Refining a nanobody against a hemerythrin-like protein

The target was a hemerythrin-like domain-containing protein from Alphaproteobacteria: MMAISIQSKGFDMSNLTVSDVGVERFNKDHQRLLFYIEEFTRLSARFRLRTPFPDEWDQMDGIFVRLEKYTRVHFKEEEQAMAKRGYPTLPDHHAQHQQLINVLADLRLKVKRREFQAIGAVKSFLQEWITNHINHTDTQYGPYFKTETSRLSPQGRSESLSRFNRI

The starting binder was a nanobody: QVQLAETGGGLVQPGGARTLSCAASESVLPRYNVGWYRQAPGKPRELVAEISKRGYAYYGDSLKGRFTISRDNAANTVNLQMNNLAPEDTALYYCNALLILSDDAREYWGQGTQVTVSS

Co-folded model of the target and the binder:
């Protein structure tokens, strides 16, 4: 086990990690989700020292726009793949996904309203929810994907970078 | 990767002025939020001033009206104009550059330049 430590003091306080879920395309999606959350964390770390600049409010909203769109596409693709494999507790997994989507919409409203007092709670929720969901819920589906054929993965019909450019 | 270099430090008399300059090893500073920090011996590091890539500026409360941060995109520098310097301004001054919403988020620190205000 390799330890990942935070190198920066005061401004760059977390480097989030998540477990391998046993499906490489979803591992890559999870790294992109972490990227957006870490961008929000890095930007918001400045706000312990000062209030946000006007363009930083716009940057936070832009992170949420990307996170919301990316999350919806990723959850849809996960659930479709799990359904094809007969994953037995898909309804419970779907319920967690719907809960996050609803909370993301609520959190984005706080950012659009420029509610400075909420930024710390927004950051904490994003970090905790995503890592807990992936580590405790997503890791359960890996065994159901061990027979996936290469024809579903390598053709790029659902994995092209262009579908994320529309977010 | 990007290296930051501070210039303009040195010895100055009370009431004097200095301009510090932060330059990058690559012509990338216009994309960054850039800040000046300082640390006096035995004291914690403090934020002096910060300027966003769009030119919004912040100044630490203790510096009201004496310091001005500005961006010179043609020169690829960020400058700190310091006026009416006093002994309490003696510190090691650091440049910090932060890039957000790129393919890879980046934050860089310079080595610092000493400003010493004599009595």
């Amino acid at each position: 086990m390799m330890a990942i430590s935070i190198q920066s003091k005061g401004f760059d306080m977390s480097n989030l990690t998540v477990s391998d879920v046993g499906v490489e395309r979803f591992n890559k999606d999870h790294q992109r989700l972490l990227f957006y959350i870490e961008e929000f964390t890095r930007l918001s770390a400045r706000f312990r020292l000062r209030t946000p600049f006007p363009d930083e409010w716009d940057q936070m909203d832009g992170i949420f726009v990307r996170l919301e769109k990316y999350t919806r596409v990723h959850f849809k693709e996960e659930e479709q793949a799990m359904a094809k494999r007969g994953y037995p507790t898909l309804p419970d997994h779907h319920a967690q996904h719907q809960q996050l989507i609803n909370v993301l919409a609520d959190l984005r409203l706080k950012v659009k309203r420029r509610e400075f007092q909420a930024i710390g709670a927004v950051k904490s929720f994003l970090q905790e929810w995503i890592t807990n969901h992936i580590n405790h819920t997503d890791t359960q589906y890996g065994p159901y994907f061990k027979t996936e054929t290469s024809r579903l993965s390598p053709q790029g019909r659902s994995e092209s970078l262009s579908r994320f450019n529309r977010i | 990767q990007v290296q930051l270099a501070e210039t303009g430090g040195g010895l100055v008399q009370p009431g004097g002025a200095r301009t510090l300059s932060c330059a990058a090893s690559e012509s990338v500073l216009p994309r960054y939020n850039v800040g000046w920090y300082r640390q006096a011996p035995g004291k914690p590091r403090e934020l002096v001033a910060e300027i966003s890539k769009r030119g919004y500026a912040y100044y630490g409360d203790s510096l009201k009206g004496r310091f001005t941060i500005s961006r010179d995109n043609a020169a690829n520098t960020v400058n700190l104009q310091m006026n009416n310097l006093a002994p309490e301004d003696t510190a090691l001054y650091y440049c910090n550059a932060l890039l957000i919403l790129s393919d890879d988020a980046r934050e860089y620190w310079g080595q610092g330049t000493q400003v010493t205000v004599s009595s």

The site was mostly helical, mixing charged target residues (R42, R46, D55, E56) with hydrophobic ones (L43, L49), while target loops added F11, R50 and F53. The nanobody met it with its CDR2 and CDR3 loops, helped by CDR1 and the framework. Numbering runs sequentially along each chain rather than following an antibody scheme, and mutations always belong to the binder.

All structures and outcomes here were computed, and none has been tested experimentally. Each trial was built on, and compared with, the best design so far, called the reference.

Trial 1 was S52D in CDR2, where the serine lay against target F53 and hydrogen bonded to target D55. The ranking hardly moved, and the reference stayed. The nanobody adopted a different pose in which the aspartate had no lasting contact, perhaps because an acid is a poor neighbor for target D55.

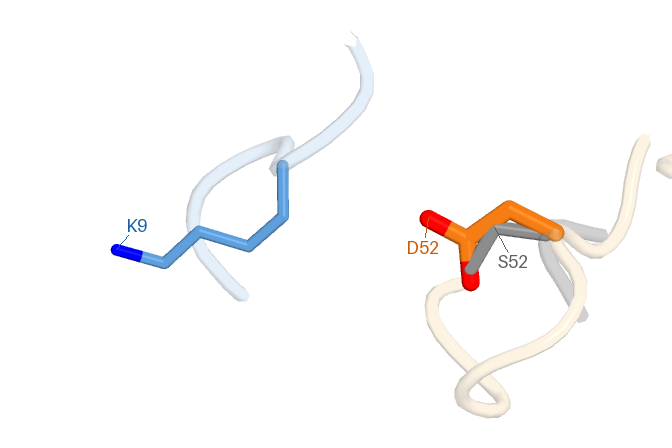
S52D near target K9, with the old binder overlaid on the new pose, the old side chain gray, the new one orange and target residues blue. Only one of the repeated predictions is pictured each time, with dashes for its possible hydrogen bonds; a bond that most other predictions lack is treated as absent in the text.

Trial 2, I100M, replaced a CDR3 isoleucine resting on target R42 and L43. It ranked better and became the reference. Methionine kept both partners as the pose shifted, and binder S102 gained a backbone hydrogen bond to target R42, although CDR2 lost hydrogen bonds. A flexible, unbranched side chain may have let the loop settle more comfortably.

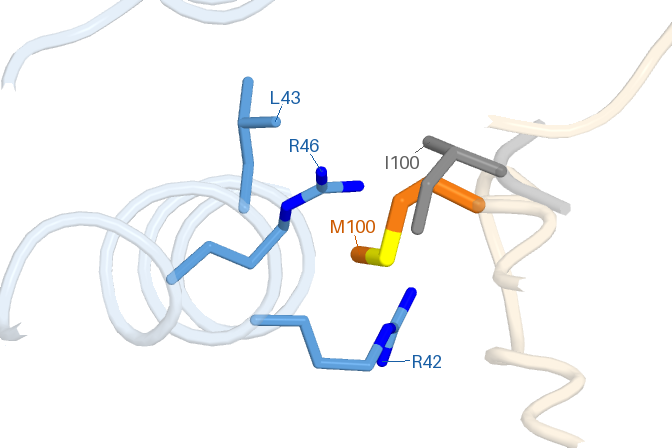
I100M with target R42, L43 and R46.

Trial 3 combined A57L + A105V. The first alanine, in CDR2, grazed target F53, and the second, in CDR3, grazed target R42. Predicted binding was stronger, and both mutations were carried forward. L57 remained peripheral, but V105 nestled among target E39, R42, L43 and Q59, with a backbone hydrogen bond to R42. In the shifted pose, binder M100 moved toward target D55 and E56. The contacts suggest that valine filled spare room, though the pair was tested together.

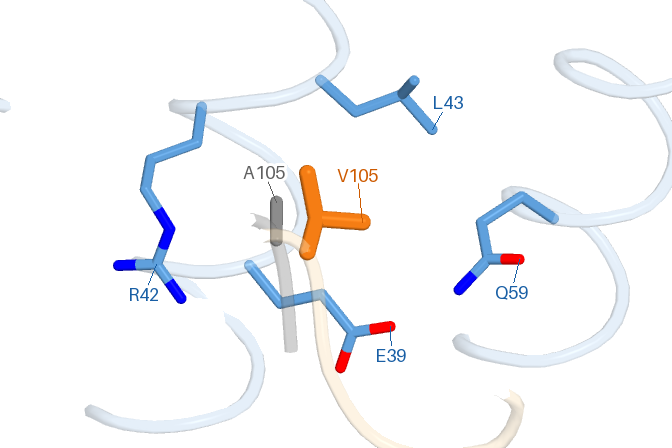
A105V with target E39, R42, L43 and Q59.

In trial 4, V105L + E107Y changed that nestled valine and a CDR3 glutamate that formed a salt bridge with target R46. The design ranked far worse and was dropped. Leucine still reached target E39, L43 and Q59 but lost R42, while tyrosine traded the salt bridge for packing on target F11 and R42. This trial alone could not separate their effects.

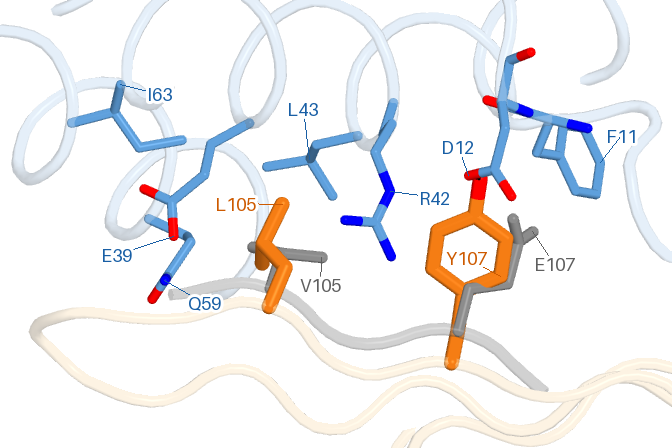
V105L + E107Y with target residues including F11, E39, R42, L43 and Q59.

Trial 5, D104A + R106S, removed two CDR3 charges. The aspartate had paired with target R42, which the arginine only brushed. The pair was predicted to bind worse and was not kept. A104 made a backbone hydrogen bond to target Q59, S106 had no steady partner, and binder V105 lost some packing. The missing salt bridge is a plausible cause, but it was not isolated.

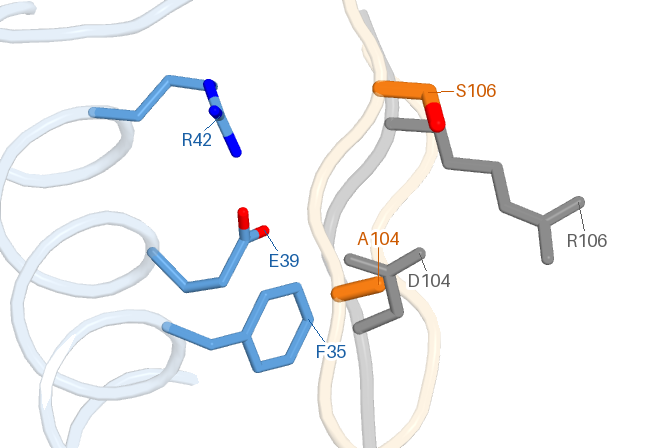
D104A + R106S with target F35, E39 and R42.

Trial 6 was K53V, at a CDR2 lysine in only glancing contact with target D55. Predicted binding was much weaker, so lysine stayed. Valine made no persistent contact, and over in CDR3, binder M100, D104 and V105 each lost an interaction. The local contacts do not explain so large an effect; the lysine may have supported loop shape or offered favorable charge near target D55.

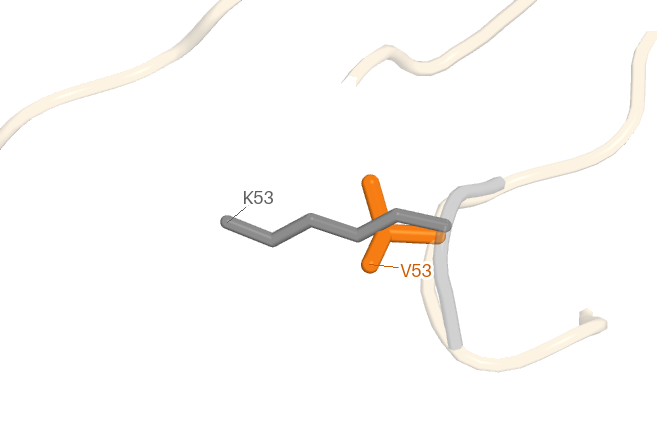
K53V, with no target residue close enough to be drawn.

Trial 7 introduced N96D + R106E in CDR3, where the asparagine hydrogen bonded to target R46 and the arginine skimmed target R42. The change was predicted to destabilize the complex greatly and was discarded. D96 did form a salt bridge with target R46, but E106 found no stable partner, the pose shifted, and binder M100 left target D55, E56 and Q59. The added negative charge may have displaced the loop at a cost the new bridge could not repay.

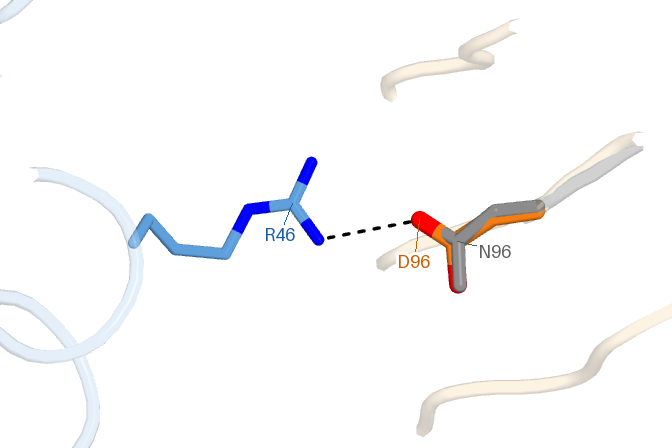
N96D with target R46.

Trial 8 tested E107Y alone, again replacing the glutamate paired with target R46. This design ranked better and took over as the reference. Tyrosine packed against target F11 and R42, while binder Y37 gained contact with target F11 and binder L98 with target L43. An aromatic ring can cover both a phenylalanine and the flat face of an arginine, which apparently outweighed the salt bridge. The result also implicated V105L in trial 4, alone or in combination with the tyrosine.

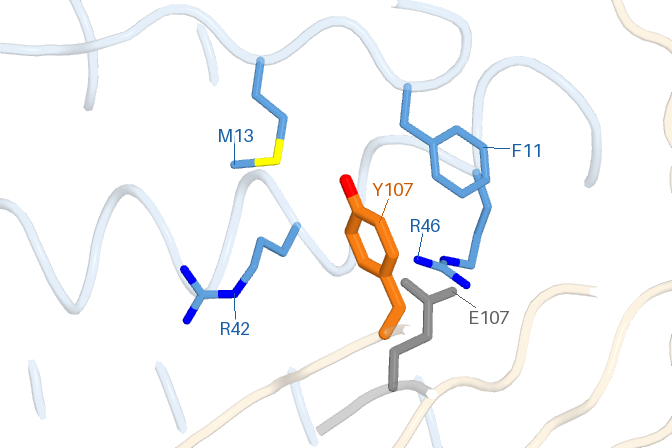
E107Y with target F11, M13, R42 and R46.

Trial 9 was E50Y + V105Y. The CDR2 glutamate formed a salt bridge with target R50 and touched F53, though it sat near the like-charged target E56. The valine occupied its niche by target R42 and L43. The variant ranked far worse and was set aside. No reliable pose emerged, so there were no contacts to interpret. Crowding at 105 and loss of the salt bridge were both possible causes.

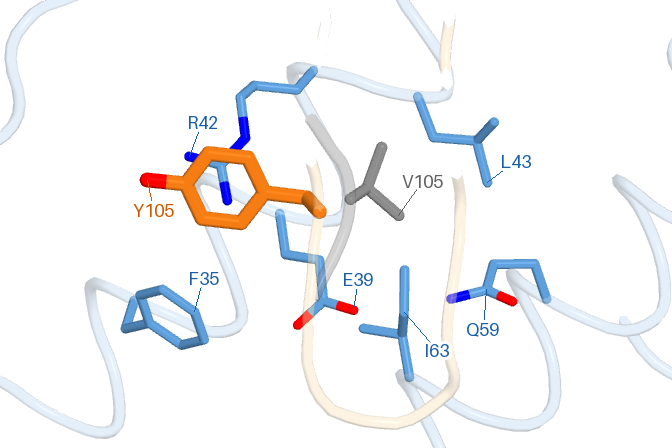
V105Y overlaid on the reference pose, with target F35, E39, R42, L43, Q59 and I63.

Trial 10 paired Y58R + S102L. The CDR2 tyrosine lay on target R50 and F53 and hydrogen bonded to the backbone of target L49; the CDR3 serine had a backbone hydrogen bond to target R66. Predicted binding weakened, leaving the reference unchanged. R58 found hydrogen bonds to target T51 and P52 but brought positive charge close to target R50, and L102 packed on target R66. The pose shifted, costing framework contacts with target F11 and L49. Charge repulsion may have contributed.

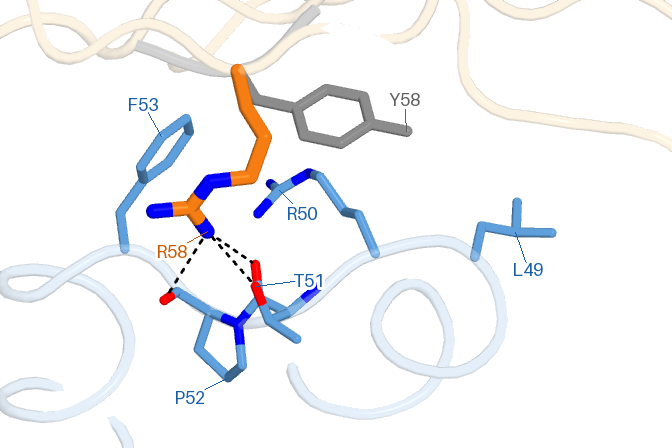
Y58R with target L49, R50, T51, P52 and F53.

In trial 11, Y56F + Y107E altered a CDR2 tyrosine on target F53 and P54 and the CDR3 tyrosine on target F11 and R42. It ranked worse, and both tyrosines were retained. F56 kept the same partners. E107 recovered its salt bridge to target R46, but binder Y37 and W109 came off target F11. Given trial 8, the reversal at 107 was the likelier cause.

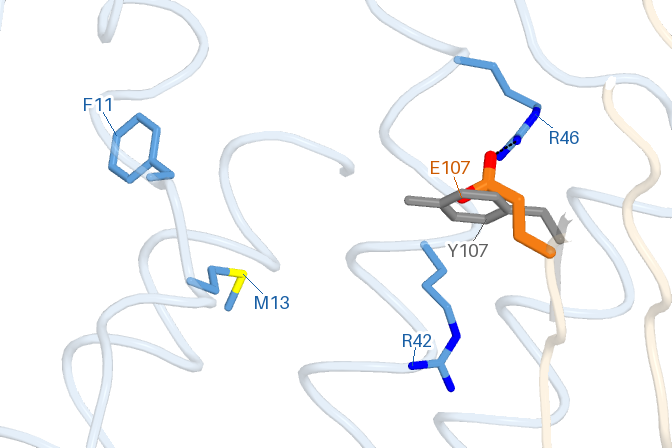
Y107E with target F11, M13, R42 and R46.

Trial 12, V105A, trimmed the valine lodged among target E39, R42, L43 and Q59. The variant was predicted to bind far worse and was rejected. The model found no convincing pose. Alanine had been accommodated in the starting design, so the remodeled interface had probably come to depend on valine filling this space.

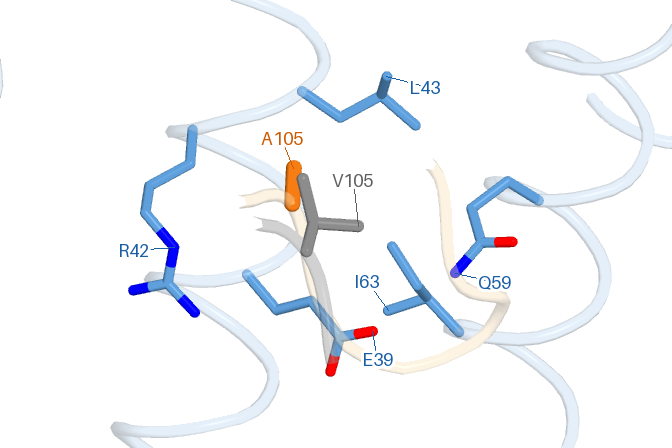
V105A overlaid on the reference pose, with target E39, R42, L43, Q59 and I63.

Trial 13 was Y56E + D104E. The tyrosine covered target F53 and P54. The aspartate touched target F35, bridged to R42 and made a backbone hydrogen bond to E39, despite their like charges. The ranking was much worse, and neither mutation survived. E56 in the binder kept the tyrosine's partners but placed an acid beside target D55. The longer E104 touched target E39 and Q59 and lost the R42 bridge. Either change could have hurt.

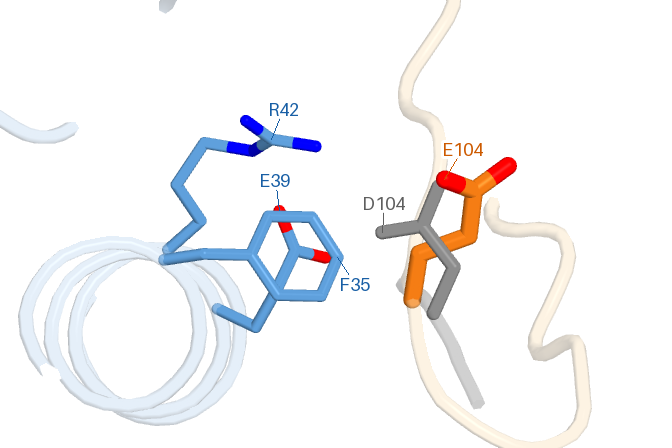
D104E with target F35, E39 and R42.

Trial 14, L98Y + S102I, changed a CDR3 leucine set against target L43, R46 and E56, along with the serine bonded to target R66. Predicted binding fell sharply, so the reference held. Tyrosine kept only target R46, isoleucine turned up beside target F35 and R42, and the shifted pose pulled binder M100 off target D55 and E56. The extra bulk at one or both positions probably forced CDR3 to rearrange.

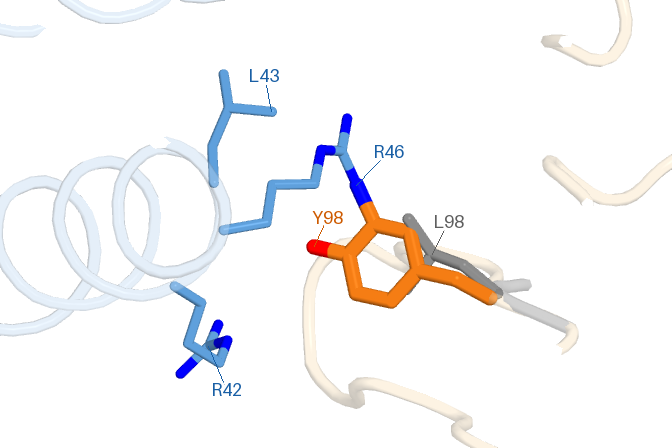
L98Y with target R42, L43 and R46.

Trial 15 tried E50D + S102D, at the glutamate bridging to target R50 and the serine bonded to target R66. Predicted binding was essentially unchanged, and the reference was kept. D50 preserved the salt bridge and the contact with target F53, while D102 preserved the backbone hydrogen bond. With the same interactions intact, there was apparently little to gain or lose.

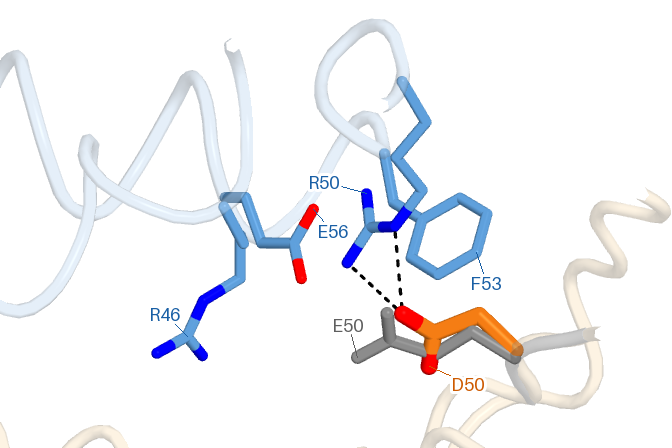
E50D with target R46, R50, F53 and E56.

Trial 16 was S52F, at the small CDR2 serine lying against target F53. It ranked far worse and was not adopted. No dependable pose was obtained. Since aspartate had been roughly neutral here in the starting design, the ring was probably too large for the space.

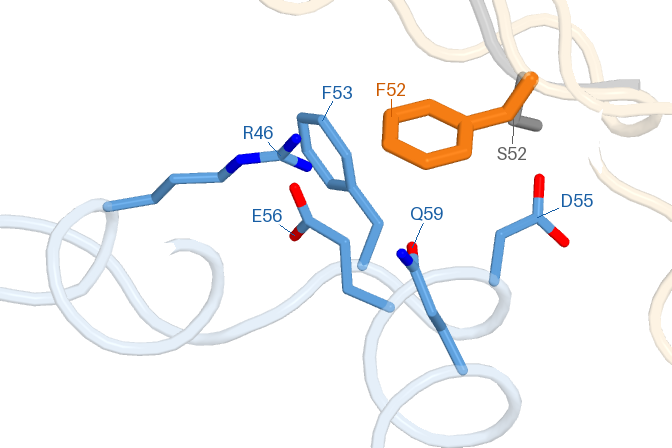
S52F with target R46, F53, D55, E56 and Q59.

Trial 17, Y58F, removed the hydroxyl from the tyrosine that packed on target R50 and F53 and bonded to the backbone of target L49. The design ranked about the same, and tyrosine remained. Phenylalanine lost the hydrogen bond but kept the packing, suggesting that the ring did most of the work.

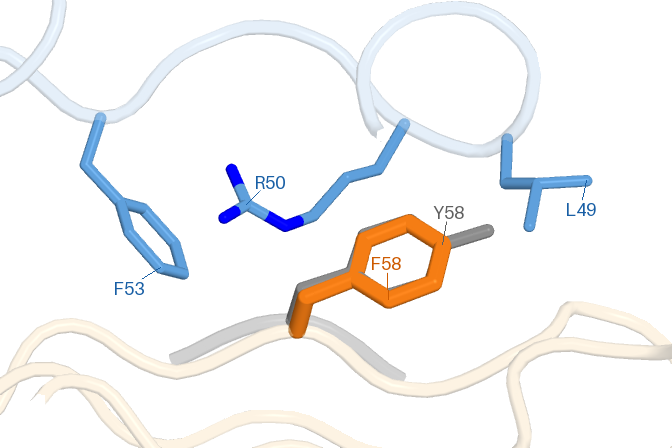
Y58F with target L49, R50 and F53.

The best design came from trial 8 and carried A57L + I100M + A105V + E107Y. It ranked far better than the start, with a confidently predicted interface: QVQLAETGGGLVQPGGARTLSCAASESVLPRYNVGWYRQAPGKPRELVAEISKRGYLYYGDSLKGRFTISRDNAANTVNLQMNNLAPEDTALYYCNALLMLSDDVRYYWGQGTQVTVSS

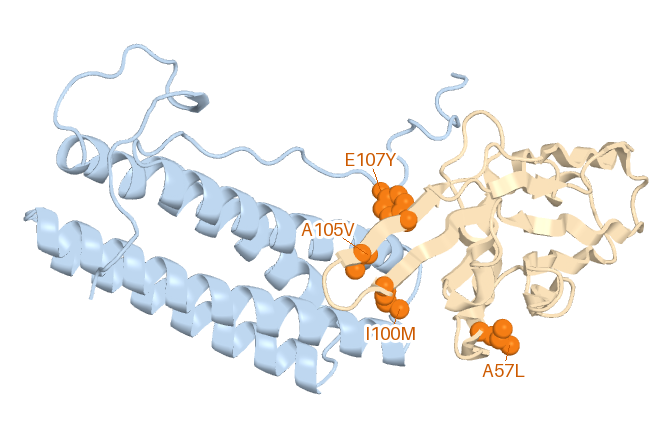
The whole final complex, with the target pale blue, the binder pale orange and side chains that differ from the start shown as orange spheres.

For this target, the predictions favor a closely fitted CDR3. That means valine at binder position 105 among target E39, R42, L43 and Q59, flexible methionine at 100, and tyrosine at 107, joining binder Y37 and W109 around target F11. They also support keeping binder L98 against target L43, N96 bonded to target R46 and D104 paired with target R42, though these were changed only in combinations. In CDR2, they favor an acid at 50 facing target R50, a small residue at 52, lysine at 53, and aromatic rings at 56 and 58 against target F53.

The things to avoid are a smaller or bulkier residue at 105, large groups at 52 and probably 98, and new charges beside like charges on the target. Although this surface is rich in arginine, the predictions favor well-fitted packing over extra salt bridges to target R46.